The target is a DM2 domain-containing protein from a candidate division WOR-3 bacterium. Its site is a mostly helical surface of aromatic and aliphatic side chains interspersed with lysines.

Target sequence: MPRGQALMNRTVKLTEAMQPVFGPGKTIKVRDINKKLWAYIKKHKLMSGEGPLMKRTIKLTPELQALMGKKVSVKVGEMMKLLWKYINANKLF

Starting nanobody: QVQLQESGGGLVQAGGSLRLSCAASGTDFIIFLMGWYRQAPGKEREFVAAILDEGFTSYADSVKGRFTISRDNAKNTVYLQMNSLKPEDTAVYYCAVYRLLAARARLERYWGQGTQVTVSS

The two are predicted to dock like this:
Amino acid sequence: MPRGQALMNRTVKLTEAMQPVFGPGKTIKVRDINKKLWAYIKKHKLMSGEGPLMKRTIKLTPELQALMGKKVSVKVGEMMKLLWKYINANKLF
Amino acid sequence: QVQLQESGGGLVQAGGSLRLSCAASGTDFIIFLMGWYRQAPGKEREFVAAILDEGFTSYADSVKGRFTISRDNAKNTVYLQMNSLKPEDTAVYYCAVYRLLAARARLERYWGQGTQVTVSS
């Protein structure tokens, strides 16, 4: 098995602000973060734009704004960076 | 670091099919987007297809309906099923991944070495 799976089994602590997106509980595995985030985006139809996925934008709900900052929308890559900035700033990983 | 291993290229007659694979391996990384680009001689590298989690995909207009991208997260592997191949699909196909460096909250794009696809008329 690739050693990258060891990182995917590590956990991230969940704040209350994260629970509407990532589900109830105190922790989540790294591998489930992407799955839960993109499931939330799909459920709420937050992606817009055409062409390559990295050039598309994500509308920030109030729940996402609590994690990512008060912006109407961000590009896919920026959303990923902002999520992990939040995680690191709050010492959740 | 991320290591990308591509396979599945080759020579095929027009109308035929090929399936490309690209396995990503390494430590200390989170891959969130995987995809394929291609470069024909004398042309710029161009986007072919990309996939995120939960079924989000995108395709270049020139391959829609003929190519299908999929991923197996347990294997960190992306696939490109290429059907109804045309001579204009002839190119070196490159696997690309975006990884997130969790501790630094940074994105990095990695390229494979490429696999040649040649479609004869």
């Amino acid at each position: 098995m690739p050693r990258g799976q060891a990182l995917m089994n590590r956990t991230v602590k969940l704040t209350e602000a994260m629970q509407p997106v990532f589900g109830p509980g105190k922790t989540i595995k790294v591998r489930d973060i992407n799955k839960k985030l993109w499931a939330y985006i799909k459920k709420h139809k937050l992606m817009s734009g055409e062409g390559p996925l990295m050039k598309r934008t994500i509308k920030l709900t109030p729940e996402l704004q609590a994690l990512m900052g008060k912006k109407v929308s961000v590009k896919v890559g920026e959303m990923m960076k902002l999520l992990w900035k939040y995680i690191n700033a709050n010492k959740l990983f | 670091q991320v290591q990308l291993q591509e396979s599945g290229g080759g020579l095929v007659q027009a109308g035929g099919s090929l399936r490309l694979s690209c396995a990503a391996s390494g430590t200390d990384f989170i891959i969130f987007l995987m995809g394929w680009y291609r470069q024909a001689p004398g042309k710029e590298r161009e986007f072919v297809a990309a996939i995120l989690d939960e079924g989000f995909t995108s395709y270049a207009d020139s391959v829609k309906g003929r190519f299908t991208i999929s991923r197996d997260n347990a294997k960190n592997t992306v696939y490109l099923q290429m059907n109804s191949l045309k001579p204009e699909d002839t190119a070196v196909y490159y696997c690309a991944v975006y990884r997130l460096l969790a501790a630094r909250a940074r994105l990095e794009r990695y390229w494979g070495q490429g696999t040649q696809v040649t479609v004869s008329s």

All structures and binding outcomes here are computed, not measured. Numbering is sequential along each chain, rather than by an antibody scheme. Each round mutates the parent sequence, the best binder so far, and only improvements carry forward.

## Round 1

Problem: The binder's G26, in CDR1, shares a backbone hydrogen bond with target G4. With G to D at position 26, does the binder become less sticky?

Solution: No, it is predicted to be about equally sticky. The bond disappears, but binder D28 gains a salt bridge with target R3, which may compensate.

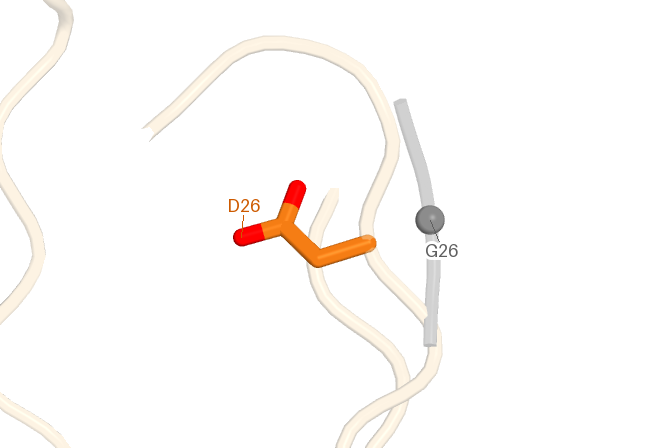
G to D at position 26, old side chain gray and new orange, with no target residue (otherwise blue) close enough to draw. In every panel, a dashed line is a polar contact in that particular model; the text goes by what most predictions agree on, which may be fewer bonds.

## Round 2

Problem: In CDR3, A102 rests on target W84 and makes a backbone hydrogen bond to N88. Does A to D at position 102, with G to Y at position 26, weaken the interaction?

Solution: Yes, the modelled interaction weakens. Y26 loses the bond to target G4, and D102 trades target W84 for F93. A charge beside aromatic rings may be costly, though neither mutation is isolated.

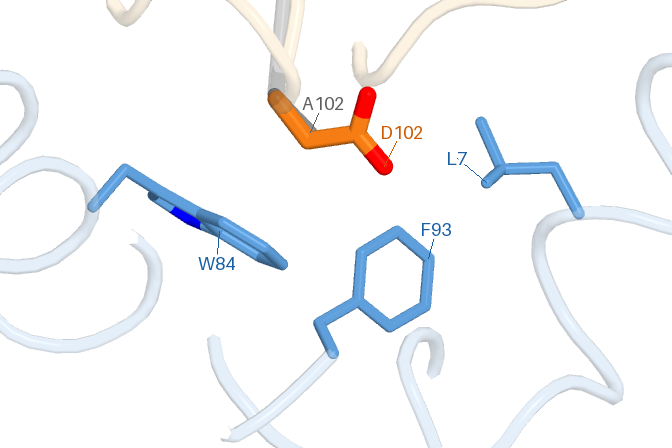
A to D at position 102, with target L7, W84 and F93.

## Round 3

Problem: S58, in CDR2, hydrogen-bonds to the target's L53 backbone, and A103's backbone bonds to target N88. Do S to G at position 58, A to P at position 103 and G to D at position 26 improve affinity?

Solution: No, predicted affinity drops. P103 keeps its bond, but G58 has no hydroxyl to offer target L53, a plausible cause since D26 alone is neutral.

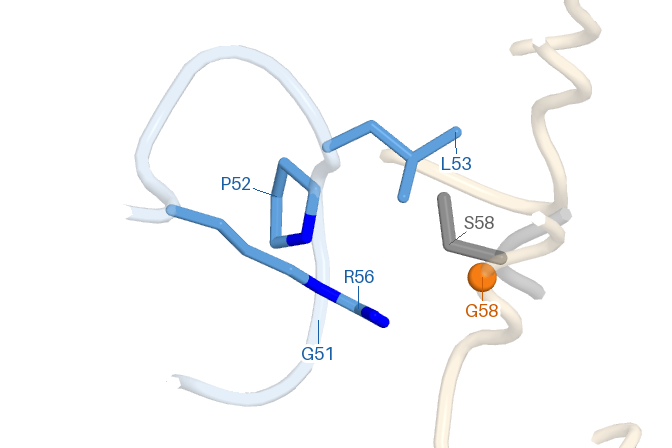
S to G at position 58, with target G51, P52, L53 and R56.

## Round 4

Problem: F32, in CDR1, lies against target M54 and M80. Explain what F to R at position 32 does to binding.

Solution: It severely impairs predicted binding. R32 only grazes target N34, and CDR2 loses contacts too. The two methionines probably need a hydrophobic partner, which charged arginine cannot replace.

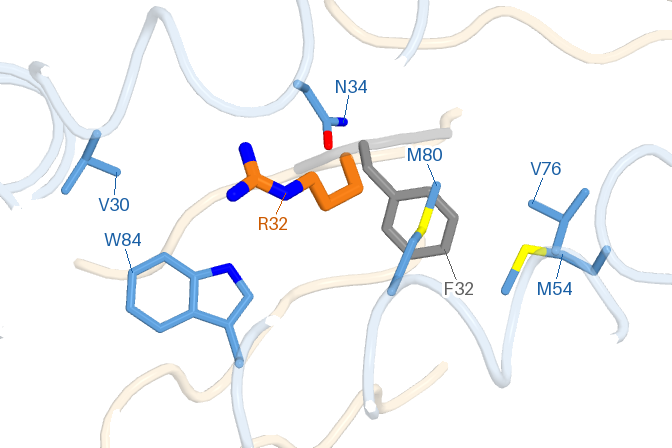
F to R at position 32, with target N34, M54 and M80.

## Round 5

Problem: In CDR3, Y98 touches target M54, and A102 target W84. With Y to H at position 98 and A to T at position 102, does the binder become less sticky?

Solution: No, computed stickiness is about equal. Both new residues keep the old contacts, suggesting that histidine's ring can stand in for tyrosine's.

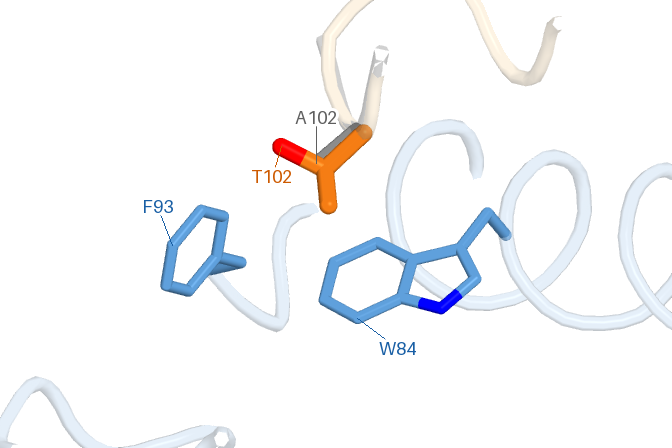
A to T at position 102, with target W84 and F93.

## Round 6

Problem: L52, in CDR2, sits against target W38 and L53. Does L to I at position 52 weaken the interaction?

Solution: No, the predicted interaction tightens, and I52 joins the parent sequence. It keeps both partners, while binder F32 shifts from target M54 to W38. Branching nearer the backbone may fit this hydrophobic patch better.

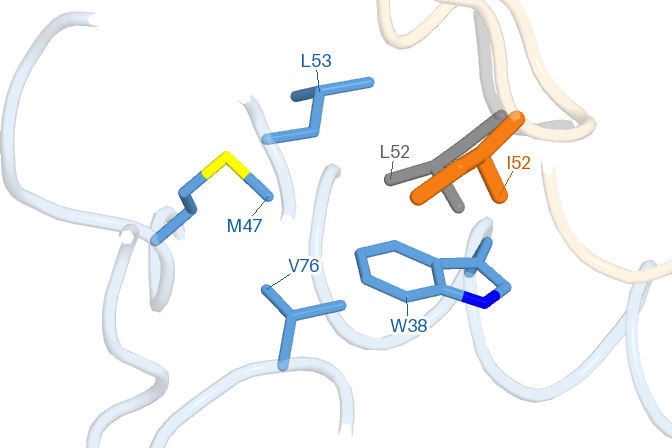
L to I at position 52, with target W38 and L53.

## Round 7

Problem: S58 touches target P52 and bonds to the target's L53 backbone. Does S to N at position 58 improve affinity?

Solution: No, modelled affinity drops. N58 bonds to the target's G51 backbone instead, and framework F47 loses target P52. The longer amide may fit this loop less neatly than a small hydroxyl.

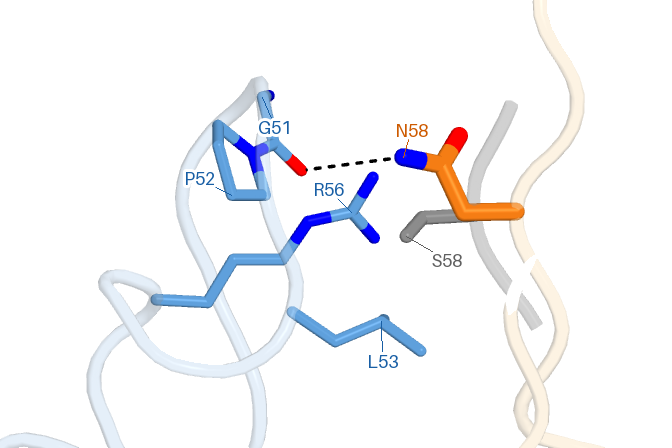
S to N at position 58, with target G51, P52 and L53.

## Round 8

Problem: In CDR3, Y98 meets target M54, and L107 target G77. Explain what Y to D at position 98 and L to T at position 107 do to binding.

Solution: They impair predicted binding. D98 scarcely reaches target M54, and T107 moves to target K81. Smaller, polar side chains probably cover this surface less well.

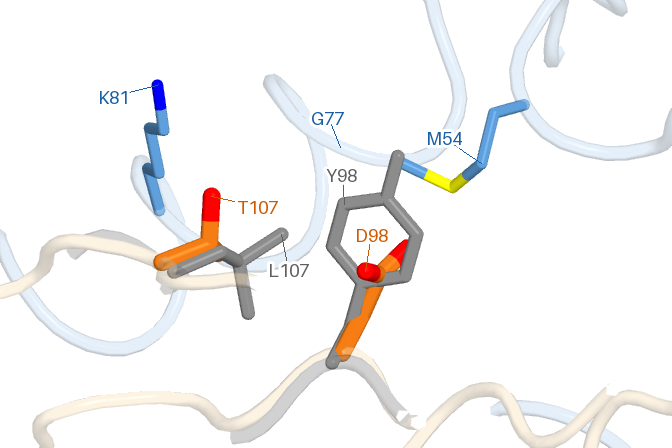
Y to D at position 98 and L to T at position 107, with target M54, G77 and K81.

## Round 9

Problem: CDR1's L33 contacts target L53 and M54, while CDR2's I51 brushes that same leucine. With L to M at position 33 and I to L at position 51, does the binder become less sticky?

Solution: Yes, it is predicted to be less sticky. Both positions keep their partners, so the contacts do not explain the loss.

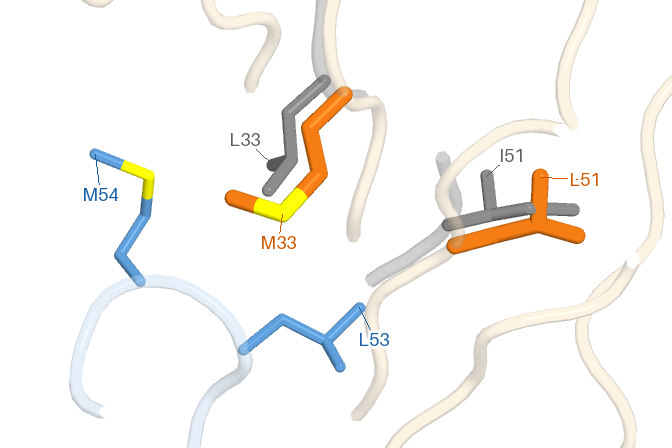
L to M at position 33 and I to L at position 51, with target L53 and M54.

## Round 10

Problem: CDR1's F29 grazes target G4 and L7, while CDR2's F56 covers target W38, I41, K42 and M47. Does F to I at both positions 29 and 56 weaken the interaction?

Solution: No, the computed interaction tightens, and both mutations carry forward. I29 has no lasting contact, and I56 touches target W38 and L53. Binder F32 gains target N34 and M54, so the benefit may be indirect.

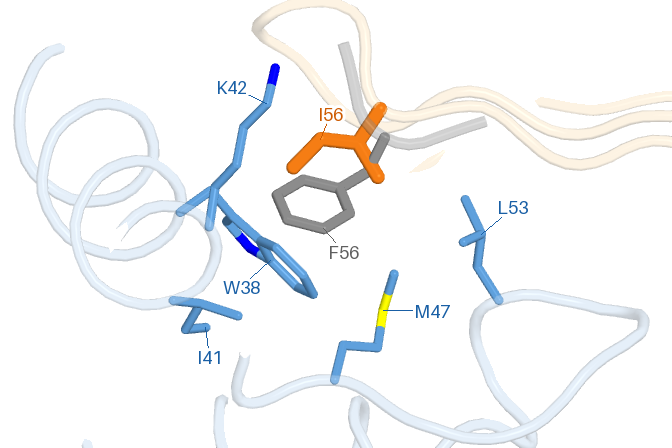
F to I at position 56, with target W38, I41, K42, M47 and L53.

## Round 11

Problem: CDR2's T57 skims target L53, while CDR3's L100 and A102 contact target W84. Do T to L at position 57, L to M at position 100 and A to S at position 102 improve affinity?

Solution: No, predicted affinity drops. L57 stays peripheral, M100 adds target M80 and S102 keeps its contacts. Binder I56 loses target L53, which may contribute, but no single mutation can be blamed.

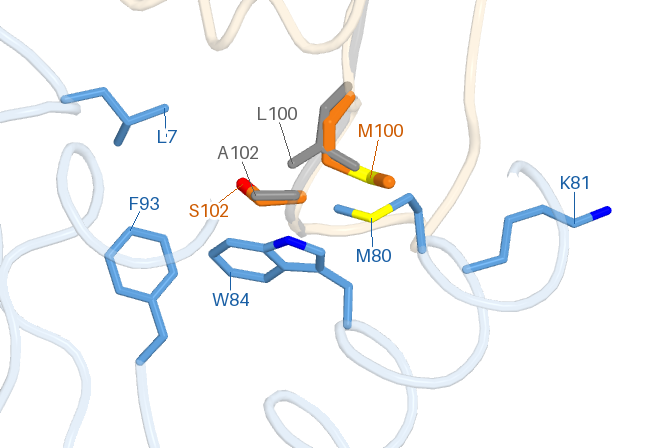
L to M at position 100 and A to S at position 102, with target M80, W84 and F93.

## Round 12

Problem: CDR1's I30 touches target L7, M8 and V30, while L100 and A102 share target W84. Explain what I to M at position 30, L to Q at position 100 and A to Y at position 102 do to binding.

Solution: They impair modelled binding. Y102 adds target L7, V30 and F93, but M30 retains only target M8, and polar Q100 hardly reaches target W84. The lost hydrophobic packing probably outweighs the gain.

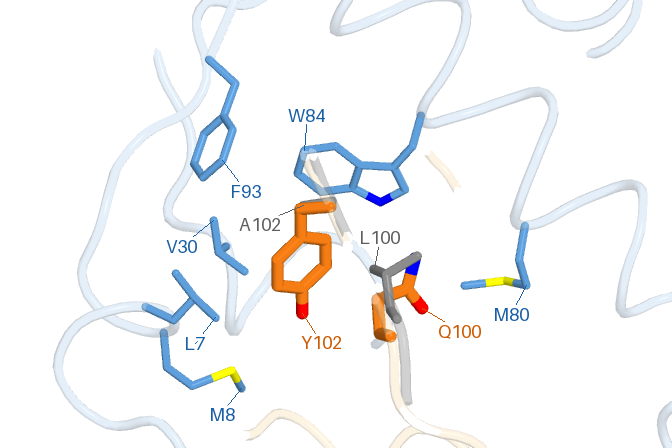
L to Q at position 100 and A to Y at position 102, with target L7, V30, W84 and F93.

## Round 13

Problem: I56 lies on target W38 and L53. With I to F at position 56, does the binder become less sticky?

Solution: No, predicted stickiness is about the same, and I56 stays. Phenylalanine recovers its earlier contacts without benefit, suggesting that round 10's gain owes more to I29.

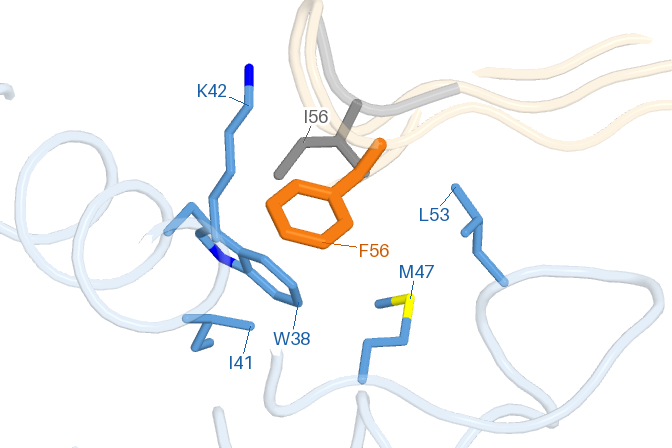
I to F at position 56, with target W38, I41, K42 and M47.

## Round 14

Problem: I56 touches target W38 and L53, A102 target W84, and CDR3's A105 target W84 and K85. Do I to F at position 56, A to P at position 102 and A to V at position 105 weaken the interaction?

Solution: Yes, the predicted interaction weakens. P102 keeps its contacts and V105 adds target K81, while CDR1's contacts rearrange. Since F56 alone is neutral, added bulk in CDR3 may be shifting the binder.

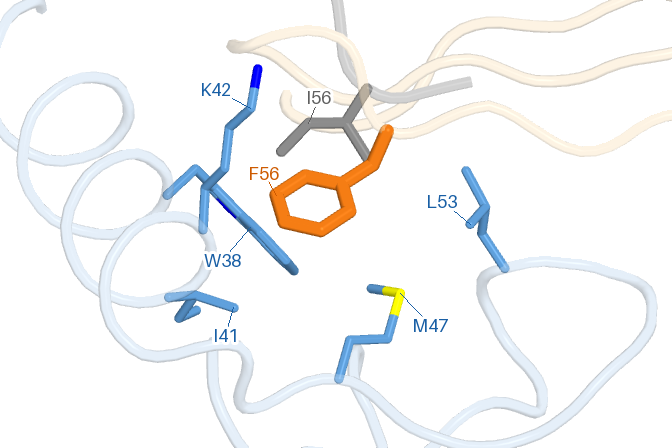
I to F at position 56, with target W38, M47 and L53.

## Round 15

Problem: I52 contacts target W38 and L53, T57 skims target L53, and Y98 meets target M54. Do I to T at position 52, T to S at position 57 and Y to A at position 98 improve affinity?

Solution: No, computed affinity drops sharply. T52 and S57 keep their neighbors, but A98 loses target M54. Removing a ring while making position 52 polar probably sacrifices hydrophobic burial.

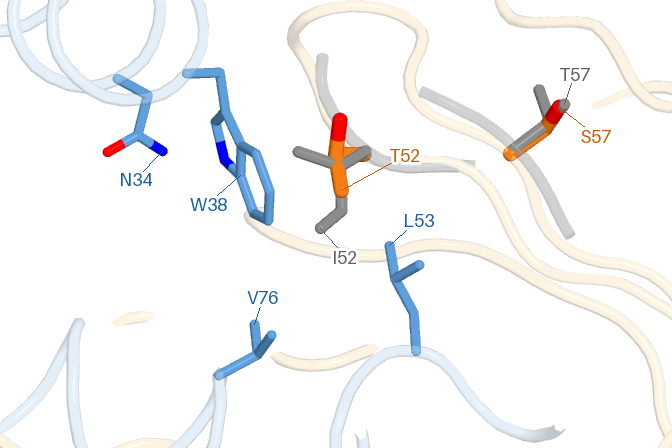
I to T at position 52 and T to S at position 57, with target N34, W38 and L53.

## Round 16

Problem: L100 leans on target W84. Explain what L to F at position 100 does to binding.

Solution: It greatly impairs predicted binding, although F100 keeps target W84 and adds M80. The contacts do not explain this; perhaps the space suits leucine's shape better than a rigid ring.

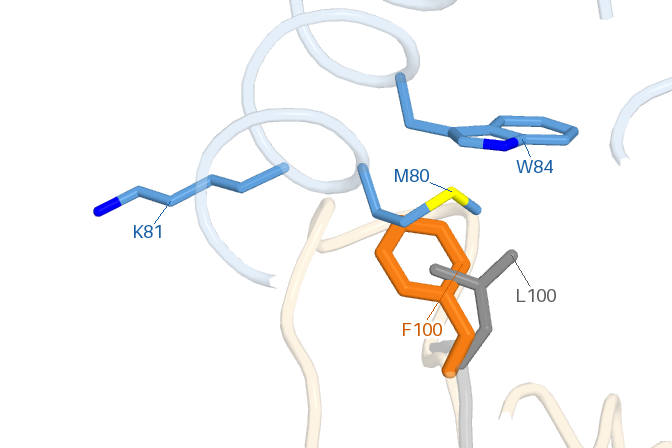
L to F at position 100, with target M80, K81 and W84.

## Round 17

Problem: CDR2's G55 and CDR3's L101 lack stable target contacts, while A102 engages target W84 and N88. With G to D at position 55, L to R at position 101 and A to P at position 102, does the binder become less sticky?

Solution: No, it is predicted to become stickier, and all three are kept. D55 forms a salt bridge with target K42, P102 adds target F93, and R101 remains unengaged. Charge pairing and a stiffer loop may help, though their contributions are not separated.

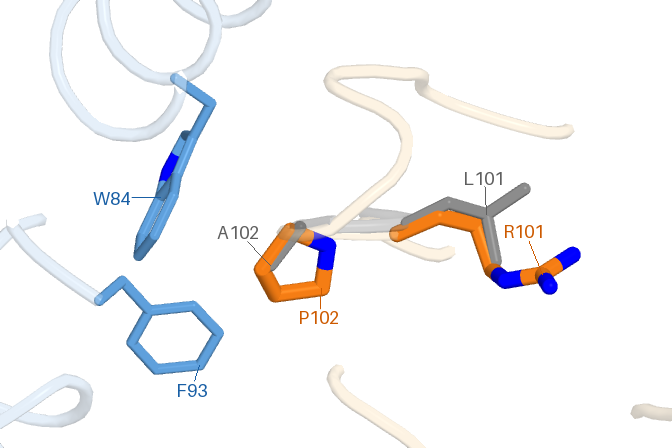
L to R at position 101 and A to P at position 102, with target W84 and F93.

## What the predictions favor

Round 17 gives the best design, predicted to bind far better than the start: QVQLQESGGGLVQAGGSLRLSCAASGTDIIIFLMGWYRQAPGKEREFVAAIIDEDITSYADSVKGRFTISRDNAKNTVYLQMNSLKPEDTAVYYCAVYRLRPARARLERYWGQGTQVTVSS

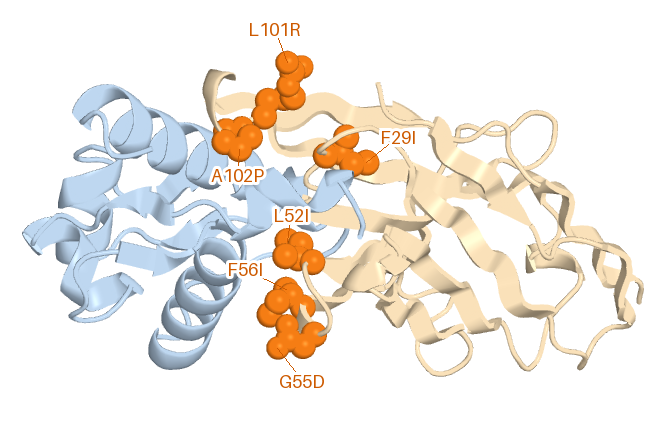
The final complex, target pale blue and binder pale orange, with side chains that differ from the start as orange spheres.

The predictions favor a hydrophobic center: binder F32 against target M54 and M80, L33 against target L53 and M54, and I52 against target W38 and L53. Binder position 56 accepts isoleucine or phenylalanine, and position 98 a tyrosine or histidine ring. Target W84 is best served by binder L100, with compact residues at 102 and 105.

Around this center, they favor binder S58 hydrogen-bonding to the target's loop, CDR3 backbone bonds to target N88, and isoleucines at binder positions 29 and 30. Binder D55, opposite target K42, is favored in combination with R101 and P102.

They disfavor arginine at binder position 32, phenylalanine at 100, asparagine at 58, and combinations that strip hydrophobic surface from 52, 98 or 107. Extra contacts alone do not ensure better predicted binding.